Mutational analysis of a minibinder against a Vibrio Rap1a domain protein

The starting design is a helical minibinder of 67 residues, modelled against a Rap1a immunity protein domain-containing protein from Vibrio.

Target sequence: MMKKWIVLGLATLCSYSALASNQTTGGQLAIWCQAGPLSKPHNARLEGGCNGYLMGFIESHGFSQAQGNAALFCIPDSVSQTERVQTYIDFIKKNPEFKETSRIHAVTTALMRAYPCPVQKQMR

Starting design: SLSEEELERRFEEVLRELREALEEGNLKKAFDIVIAYIFSGDSTPEQMAIAAELLREIVELEEEQSQ

The two are predicted to dock like this:
Amino acid sequence: MMKKWIVLGLATLCSYSALASNQTTGGQLAIWCQAGPLSKPHNARLEGGCNGYLMGFIESHGFSQAQGNAALFCIPDSVSQTERVQTYIDFIKKNPEFKETSRIHAVTTALMRAYPCPVQKQMR
Amino acid sequence: SLSEEELERRFEEVLRELREALEEGNLKKAFDIVIAYIFSGDSTPEQMAIAAELLREIVELEEEQSQ
């Protein structure tokens, strides 16, 4: 037996488990994204959460590309933030199974399907 | 920061877990394995490029299932 030199570092693993059980879902993010000025009722806090998440995720992804990492999606410069939000709303409507995933799974899939990259110049 | 040897060992573990998920036909699990690896930040640019391509293939498979 035994053995175990269980160190205090394993407490961090318990913290990860608790965070995973409380993750915001793709469906919850879609609710936030639909709380804009034309919704009833409009909820600026939820709309801000939607925009903040999408802008932060996309900007962080762009920073990773600037450091030399491969892109997961390629959003054309002509696509506005309002269009990106609508893309996500539409994705969840068409693919309701993503309501129960983490929001990072749902957003990543939505952006990858809507804005595919020409993967590496097709060197085949 | 991790050594090159440890980064390679982690990548091999991810590929093994991914293969198992794909053999089960569990695309959601496959996606989760690859995306967790990508966002861990524990990859070289070359490993990241391979992971991104694997994620793209998983996304295409998920889309085909929903067609």

The binder presents its second and third helices to the target. From helix 2, F31 rests against target H105 and T108, D32 hydrogen-bonds to H105, I35 meets T108, I38 meets L72, and F39 lies against F57 and I104. From helix 3, M48 contacts target N69, L55 spans L72 and M112, V59 spans M112 and R113, and E63 lies along R113. All structures and changes in binding described here come from prediction, not measurement.

1. Variant K28L/F31D/F39L gives a large loss of predicted affinity, and no reliable bound arrangement emerges. The mutations remove two aromatic rings from helix 2, one facing target H105 and T108 and the other F57 and I104, along with a lysine that only grazes the target. Lost aromatic packing is a plausible cause, but this trial cannot apportion the effect.

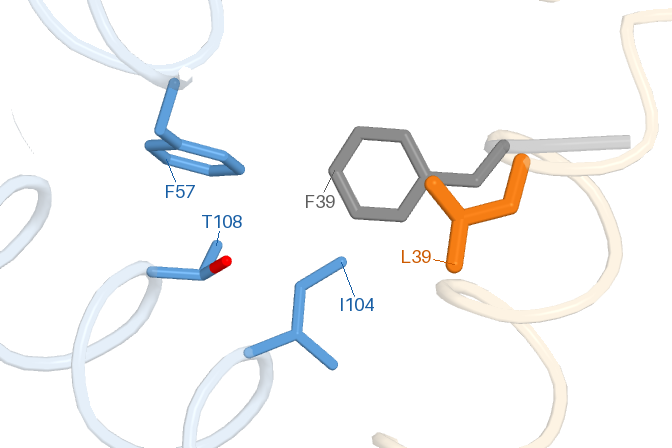
F39L, overlaid on the earlier pose near target F57, I104 and T108, with the old side chain in gray, the new in orange and target residues in blue. Here and below, any dashes link polar atoms that lie close in one sampled model; the text goes by what most predictions agree on, which may be fewer bonds.

2. After A52G, the binder is predicted to bind more loosely. The alanine, in helix 3, brushes target loop residues A70, A71 and L72, whereas glycine keeps only a faint contact with L72. Removing the methyl group probably costs both a little packing and some helix stability.

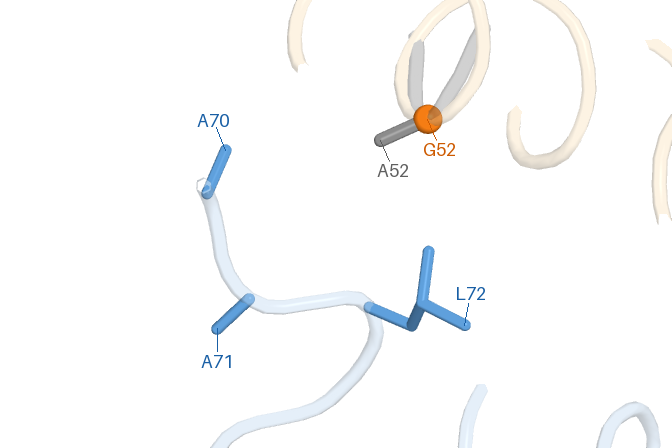
A52G beside target A70, A71 and L72.

3. The next mutation is E62D, and the resulting binder is predicted to bind about as tightly as the running best. The helix 3 glutamate skims target F98, H105, T109 and R113, while aspartate forms a salt bridge with R113. The cost of desolvating the charges may offset their attraction, and the mutation is not kept.

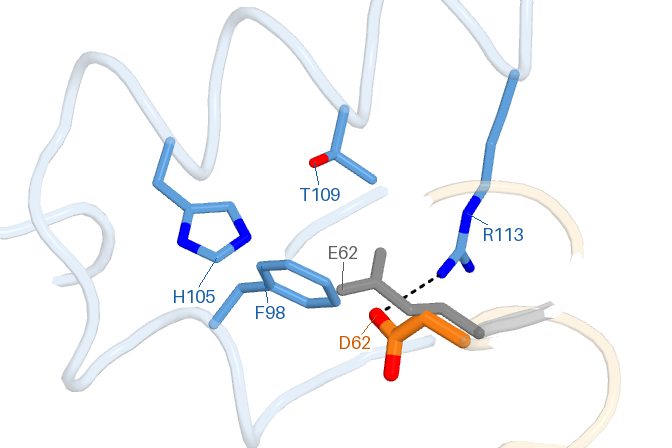
E62D among target F98, H105, T109 and R113.

4. Variant F31D shows a large drop in predicted affinity and cannot be placed on the target with confidence. A short carboxylate replaces the ring that covers target H105 and T108, presumably removing packing and putting a charge where burial is costly. This mutation alone could account for trial 1, although that does not show its companions to be harmless.

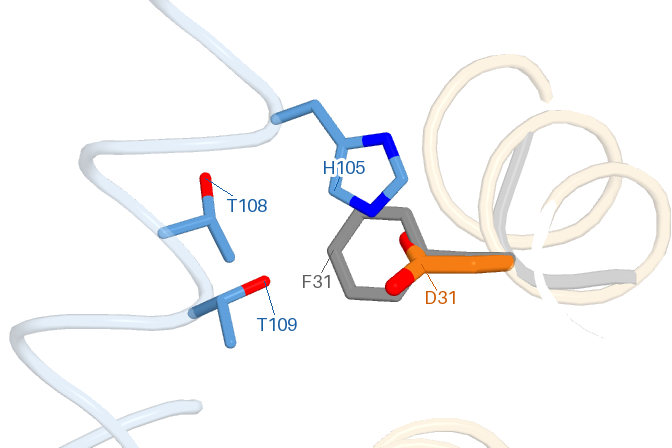
F31D, overlaid on the earlier pose, with target H105, T108 and T109.

5. After E63A, the binder is expected to bind about as before. Contact between this end of helix 3 and target R113 becomes marginal, and binder I38 ceases to pack against target L72. The glutamate therefore seems to contribute little, despite its oppositely charged neighbour. The starting design remains the running best.

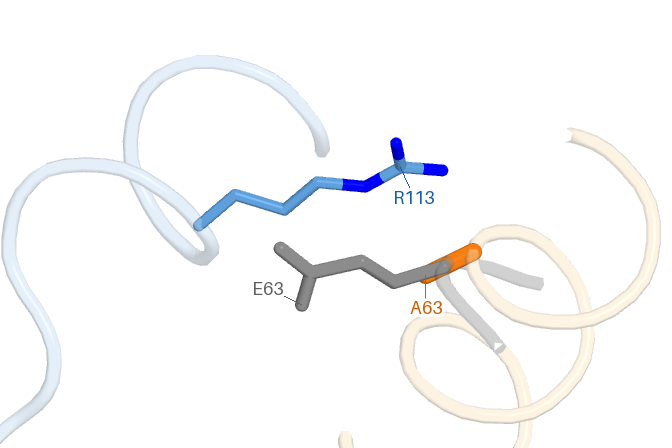
E63A next to target R113.

6. With K28D/E53A/R56M, the result is predicted to be a much looser binder than the running best, with no dependable placement. Beforehand, binder K28 only skirts target T101 and H105, binder R56 skirts target M112, and binder E53 has no stable partner on the target. Such light contacts do not explain the loss, though the redistributed charge may matter.

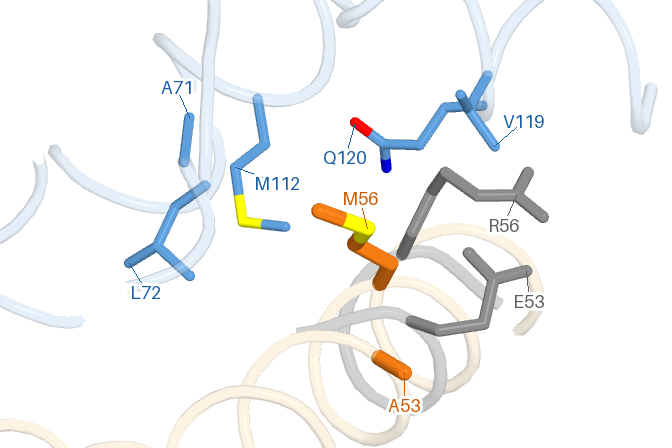
R56M and E53A with target A71, L72, M112, V119 and Q120.

7. Variant M48Y yields a large gain in predicted affinity. Methionine at this helix 3 position lies against target N69 alone, whereas tyrosine extends across N69, A70 and L72. A broad, rigid ring probably covers this target loop better than a flexible chain does. The variant becomes the running best.

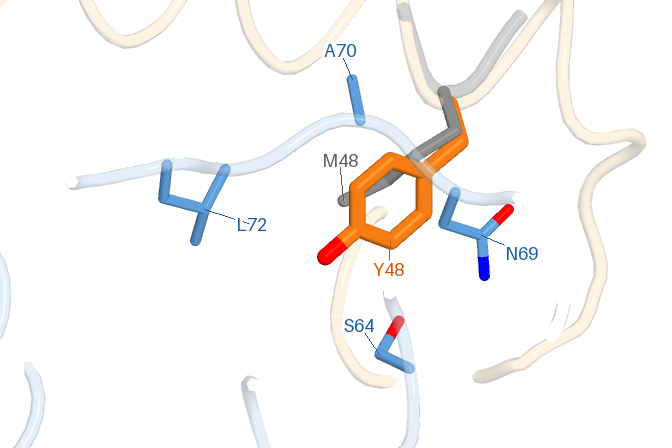
M48Y with target S64, N69, A70 and L72.

8. After K28L/A52E/E63K, the binder is predicted to bind more weakly. Binder L28 settles against target H105 and binder E52 against target A70 and L72, while position 63 stays on target R113. The binder also shifts, and its E62 meets target F98. A carboxylate against nonpolar residues, or a lysine beside an arginine, may outweigh the added contact, but neither is tested alone.

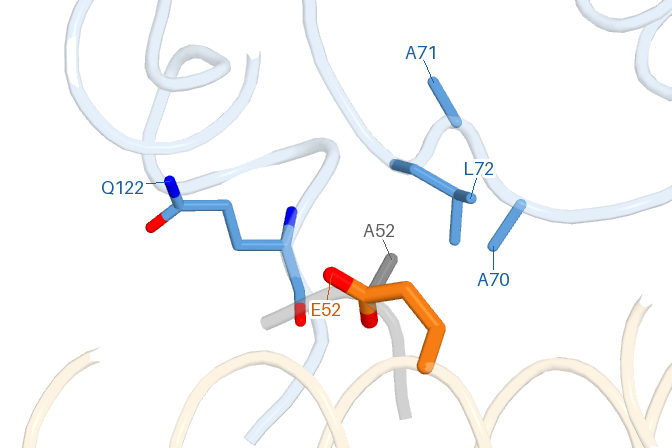
A52E with target A70, A71, L72 and Q122.

9. The combination P45I/Y48H/E62K produces a binder expected to be looser than the running best. In helix 3, I45 lies closer against target G68 than proline does, and H48 gains a hydrogen bond to the backbone of target A70 but loses L72, which binder F39 now contacts. Position 62 trades the running best's hydrogen bond to target H105 for packing against F98. The smaller ring or the charge reversal could be responsible.

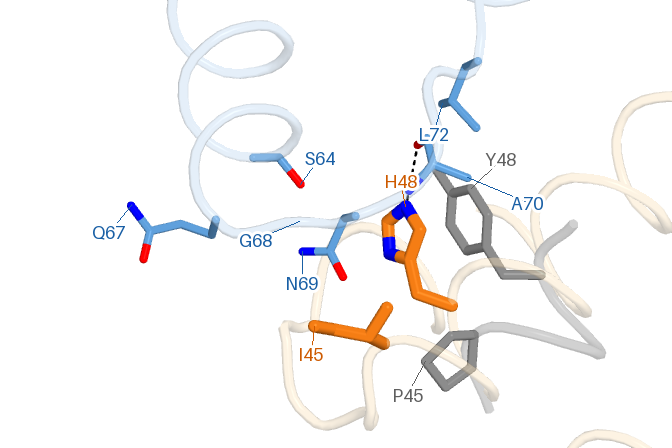
Y48H and P45I near target S64, G68, N69, A70 and L72.

10. Variant A52V leaves predicted affinity about level and is not retained. Valine turns a glancing contact with target L72 into packing, and binder F39 also reaches that leucine. Taken with A52G, this suggests that alanine already supplies what the position needs. Valine's poorer helix propensity may cancel its extra contact.

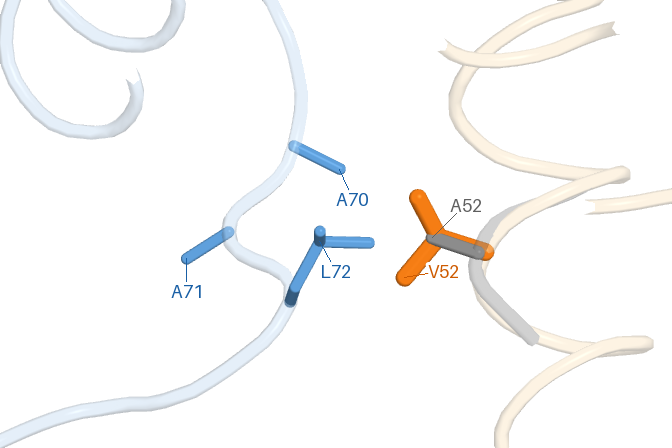
A52V beside target A70, A71 and L72.

11. After A52S/E53H/L55K, the binder is expected to bind far more loosely, and no convincing complex is obtained. Binder positions 52 and 53 have little or no prior contact, but its L55 sits against target L72 and M112. Placing a lysine between these hydrophobic side chains is the likeliest cause, although it is not isolated.

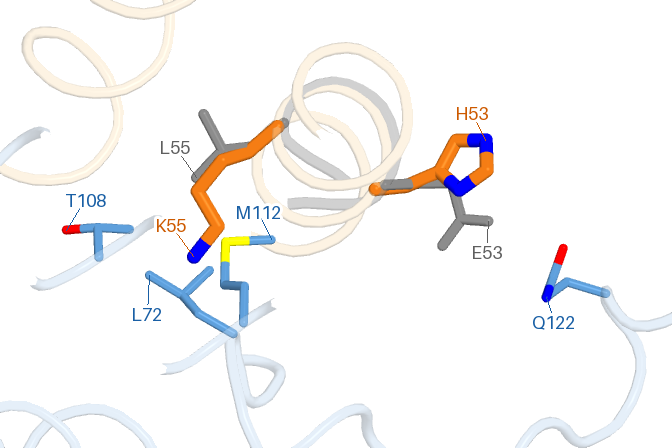
L55K and E53H, overlaid on the earlier pose, with target L72, T108, M112 and Q122.

12. The mutation evaluated here is R56P, and the binder is predicted to be far looser than the running best. Arginine only brushes target A71 and M112, whereas proline presses against M112, and binder I35 and V59 gain contacts with target I104 and T109, respectively. These additions do not explain the loss. Proline lacks a backbone amide hydrogen and probably destabilizes the middle of helix 3.

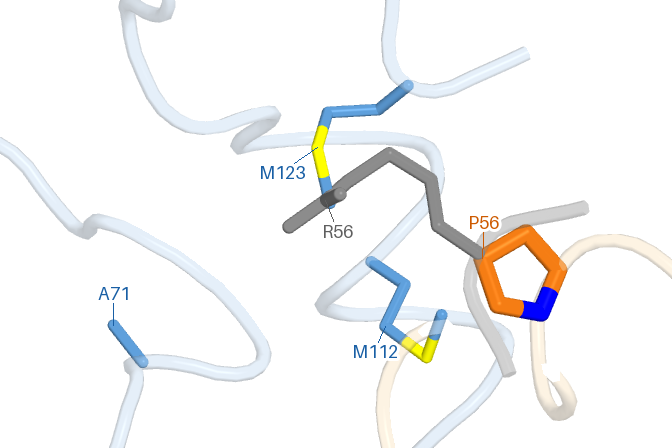
R56P with target A71, M112 and M123.

13. Variant L7K/P45N/R56E brings a gain in predicted affinity. Binder N45 rests against target G68, which proline only grazes. Position 7, in helix 1, stays off the interface, and position 56 remains marginal to target M112. Elsewhere, binder V59 and E62 now pack against target T109 and F98, respectively. Helix 3 may be better seated, but no single mutation can be credited. All three join M48Y in the running best.

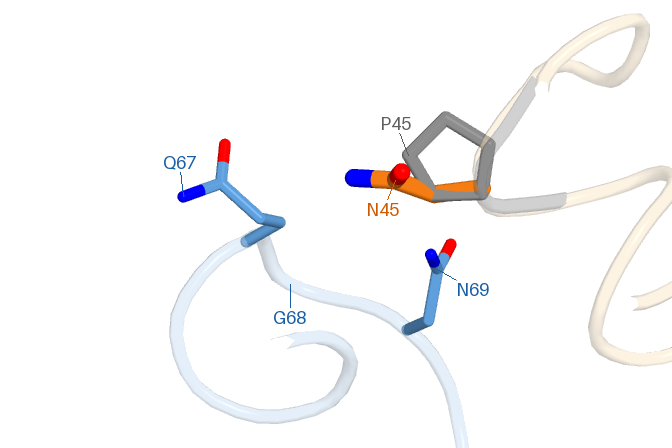
P45N beside target Q67, G68 and N69.

14. After I35M, the binder is predicted to hold the target less tightly. In the running best, this helix 2 isoleucine contacts target I104, while methionine reaches both I104 and T108. The wider reach does not account for the outcome, which may reflect the cost of ordering a more flexible side chain.

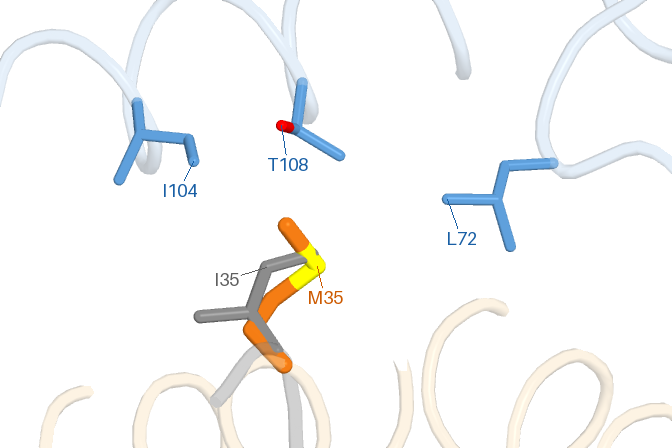
I35M with target L72, I104 and T108.

15. With E17Q, the binder is expected to be about as tight as the running best, which stays unchanged. Neither side chain at this helix 1 position makes lasting contact with the target, consistent with a neutral result. Binder L55 loses its packing against target L72, without evident cost.

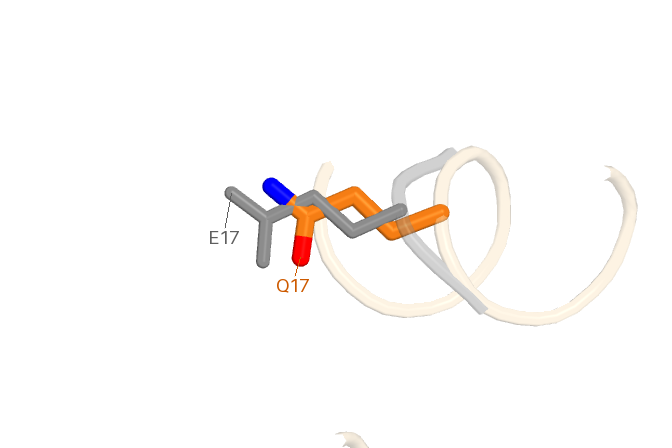
E17Q, with no target residue near enough to be drawn.

16. Variant F39W/Y48F/E63M incurs a large loss of predicted affinity. Binder W39 keeps target F57 but leaves I104 for H61 and S64. Binder F48 still covers target N69 and A70, but lacks the hydroxyl through which tyrosine bonds to target S64 in the running best. Binder M63 contacts target F98 as well as R113. Since position 63 tolerates alanine, the oversized indole and the missing hydrogen bond are the stronger suspects.

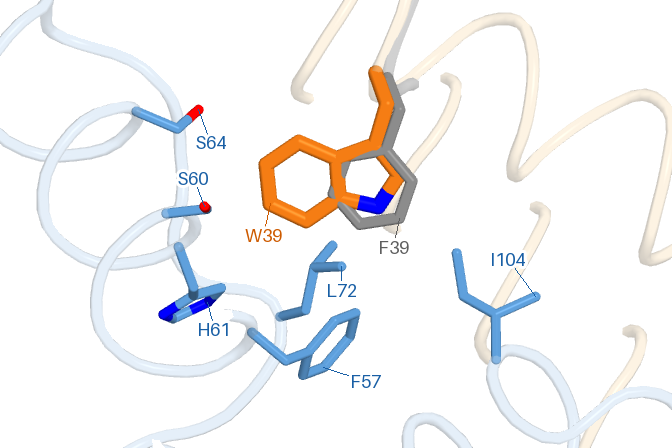
F39W among target F57, H61, S64 and I104.

17. The combination E56F/E62H/S66Y gives a binder predicted to be much looser than the running best. Along helix 3, F56 and Y66 replace faint contacts with packing, the former against target L72 and M112 and the latter against target E97. Binder H62 keeps target F98, adds E97, and hydrogen-bonds to R113 instead of H105. Binder V59 gains target R113, while binder L55 loses target L72, a loss tolerated in trial 15. The three rings may disturb the seating of the helix, but the contacts offer no clear explanation.

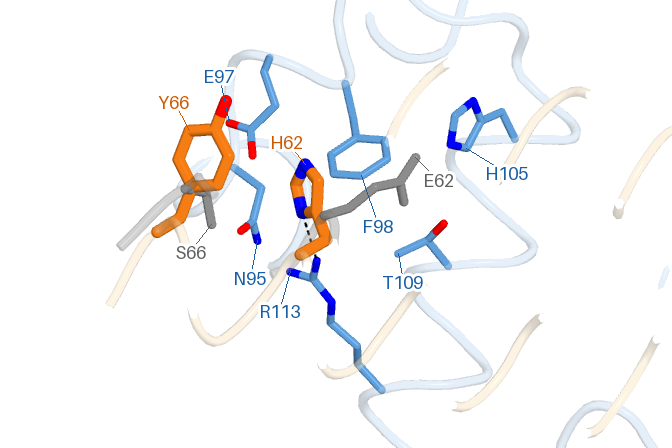
E62H and S66Y with target N95, E97, F98, H105 and R113.

The best design overall is that of trial 13, carrying L7K/P45N/M48Y/R56E. It is predicted to bind far more tightly than the starting design, and its interface is modelled with confidence.

Final design: SLSEEEKERRFEEVLRELREALEEGNLKKAFDIVIAYIFSGDSTNEQYAIAAELLEEIVELEEEQSQ

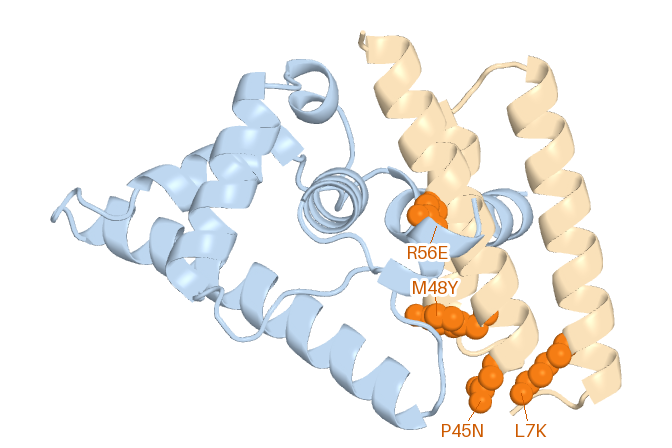
The final complex, with the target in pale blue, the binder in pale orange and side chains that differ from the start as orange spheres.

Against this target, the predictions favor a largely hydrophobic face formed by two helices. On binder helix 2, they favor an aromatic F31 over target H105 and T108, a branched I35 against I104, and F39 against F57 and I104, with I38 meeting target L72. On helix 3, the clearest preference is tyrosine at 48, whose ring covers target N69 and A70 and whose hydroxyl reaches S64. Binder position 52 suits a small nonpolar residue, and aliphatic L55 and V59 cover target L72, T109 and M112. Polar binder residues occupy the margins, with N45 at target G68 and E62 at target F98 and H105, although their individual value is uncertain.

The predictions disfavor aspartate at binder position 31, methionine at 35, and helix breakers at 52 or 56. Less directly, combined mutations argue against a charge at 55, tryptophan at 39, and several bulky rings in the latter half of helix 3. Added contact alone is a poor guide, since several variants touch more of the target yet are predicted to bind more weakly.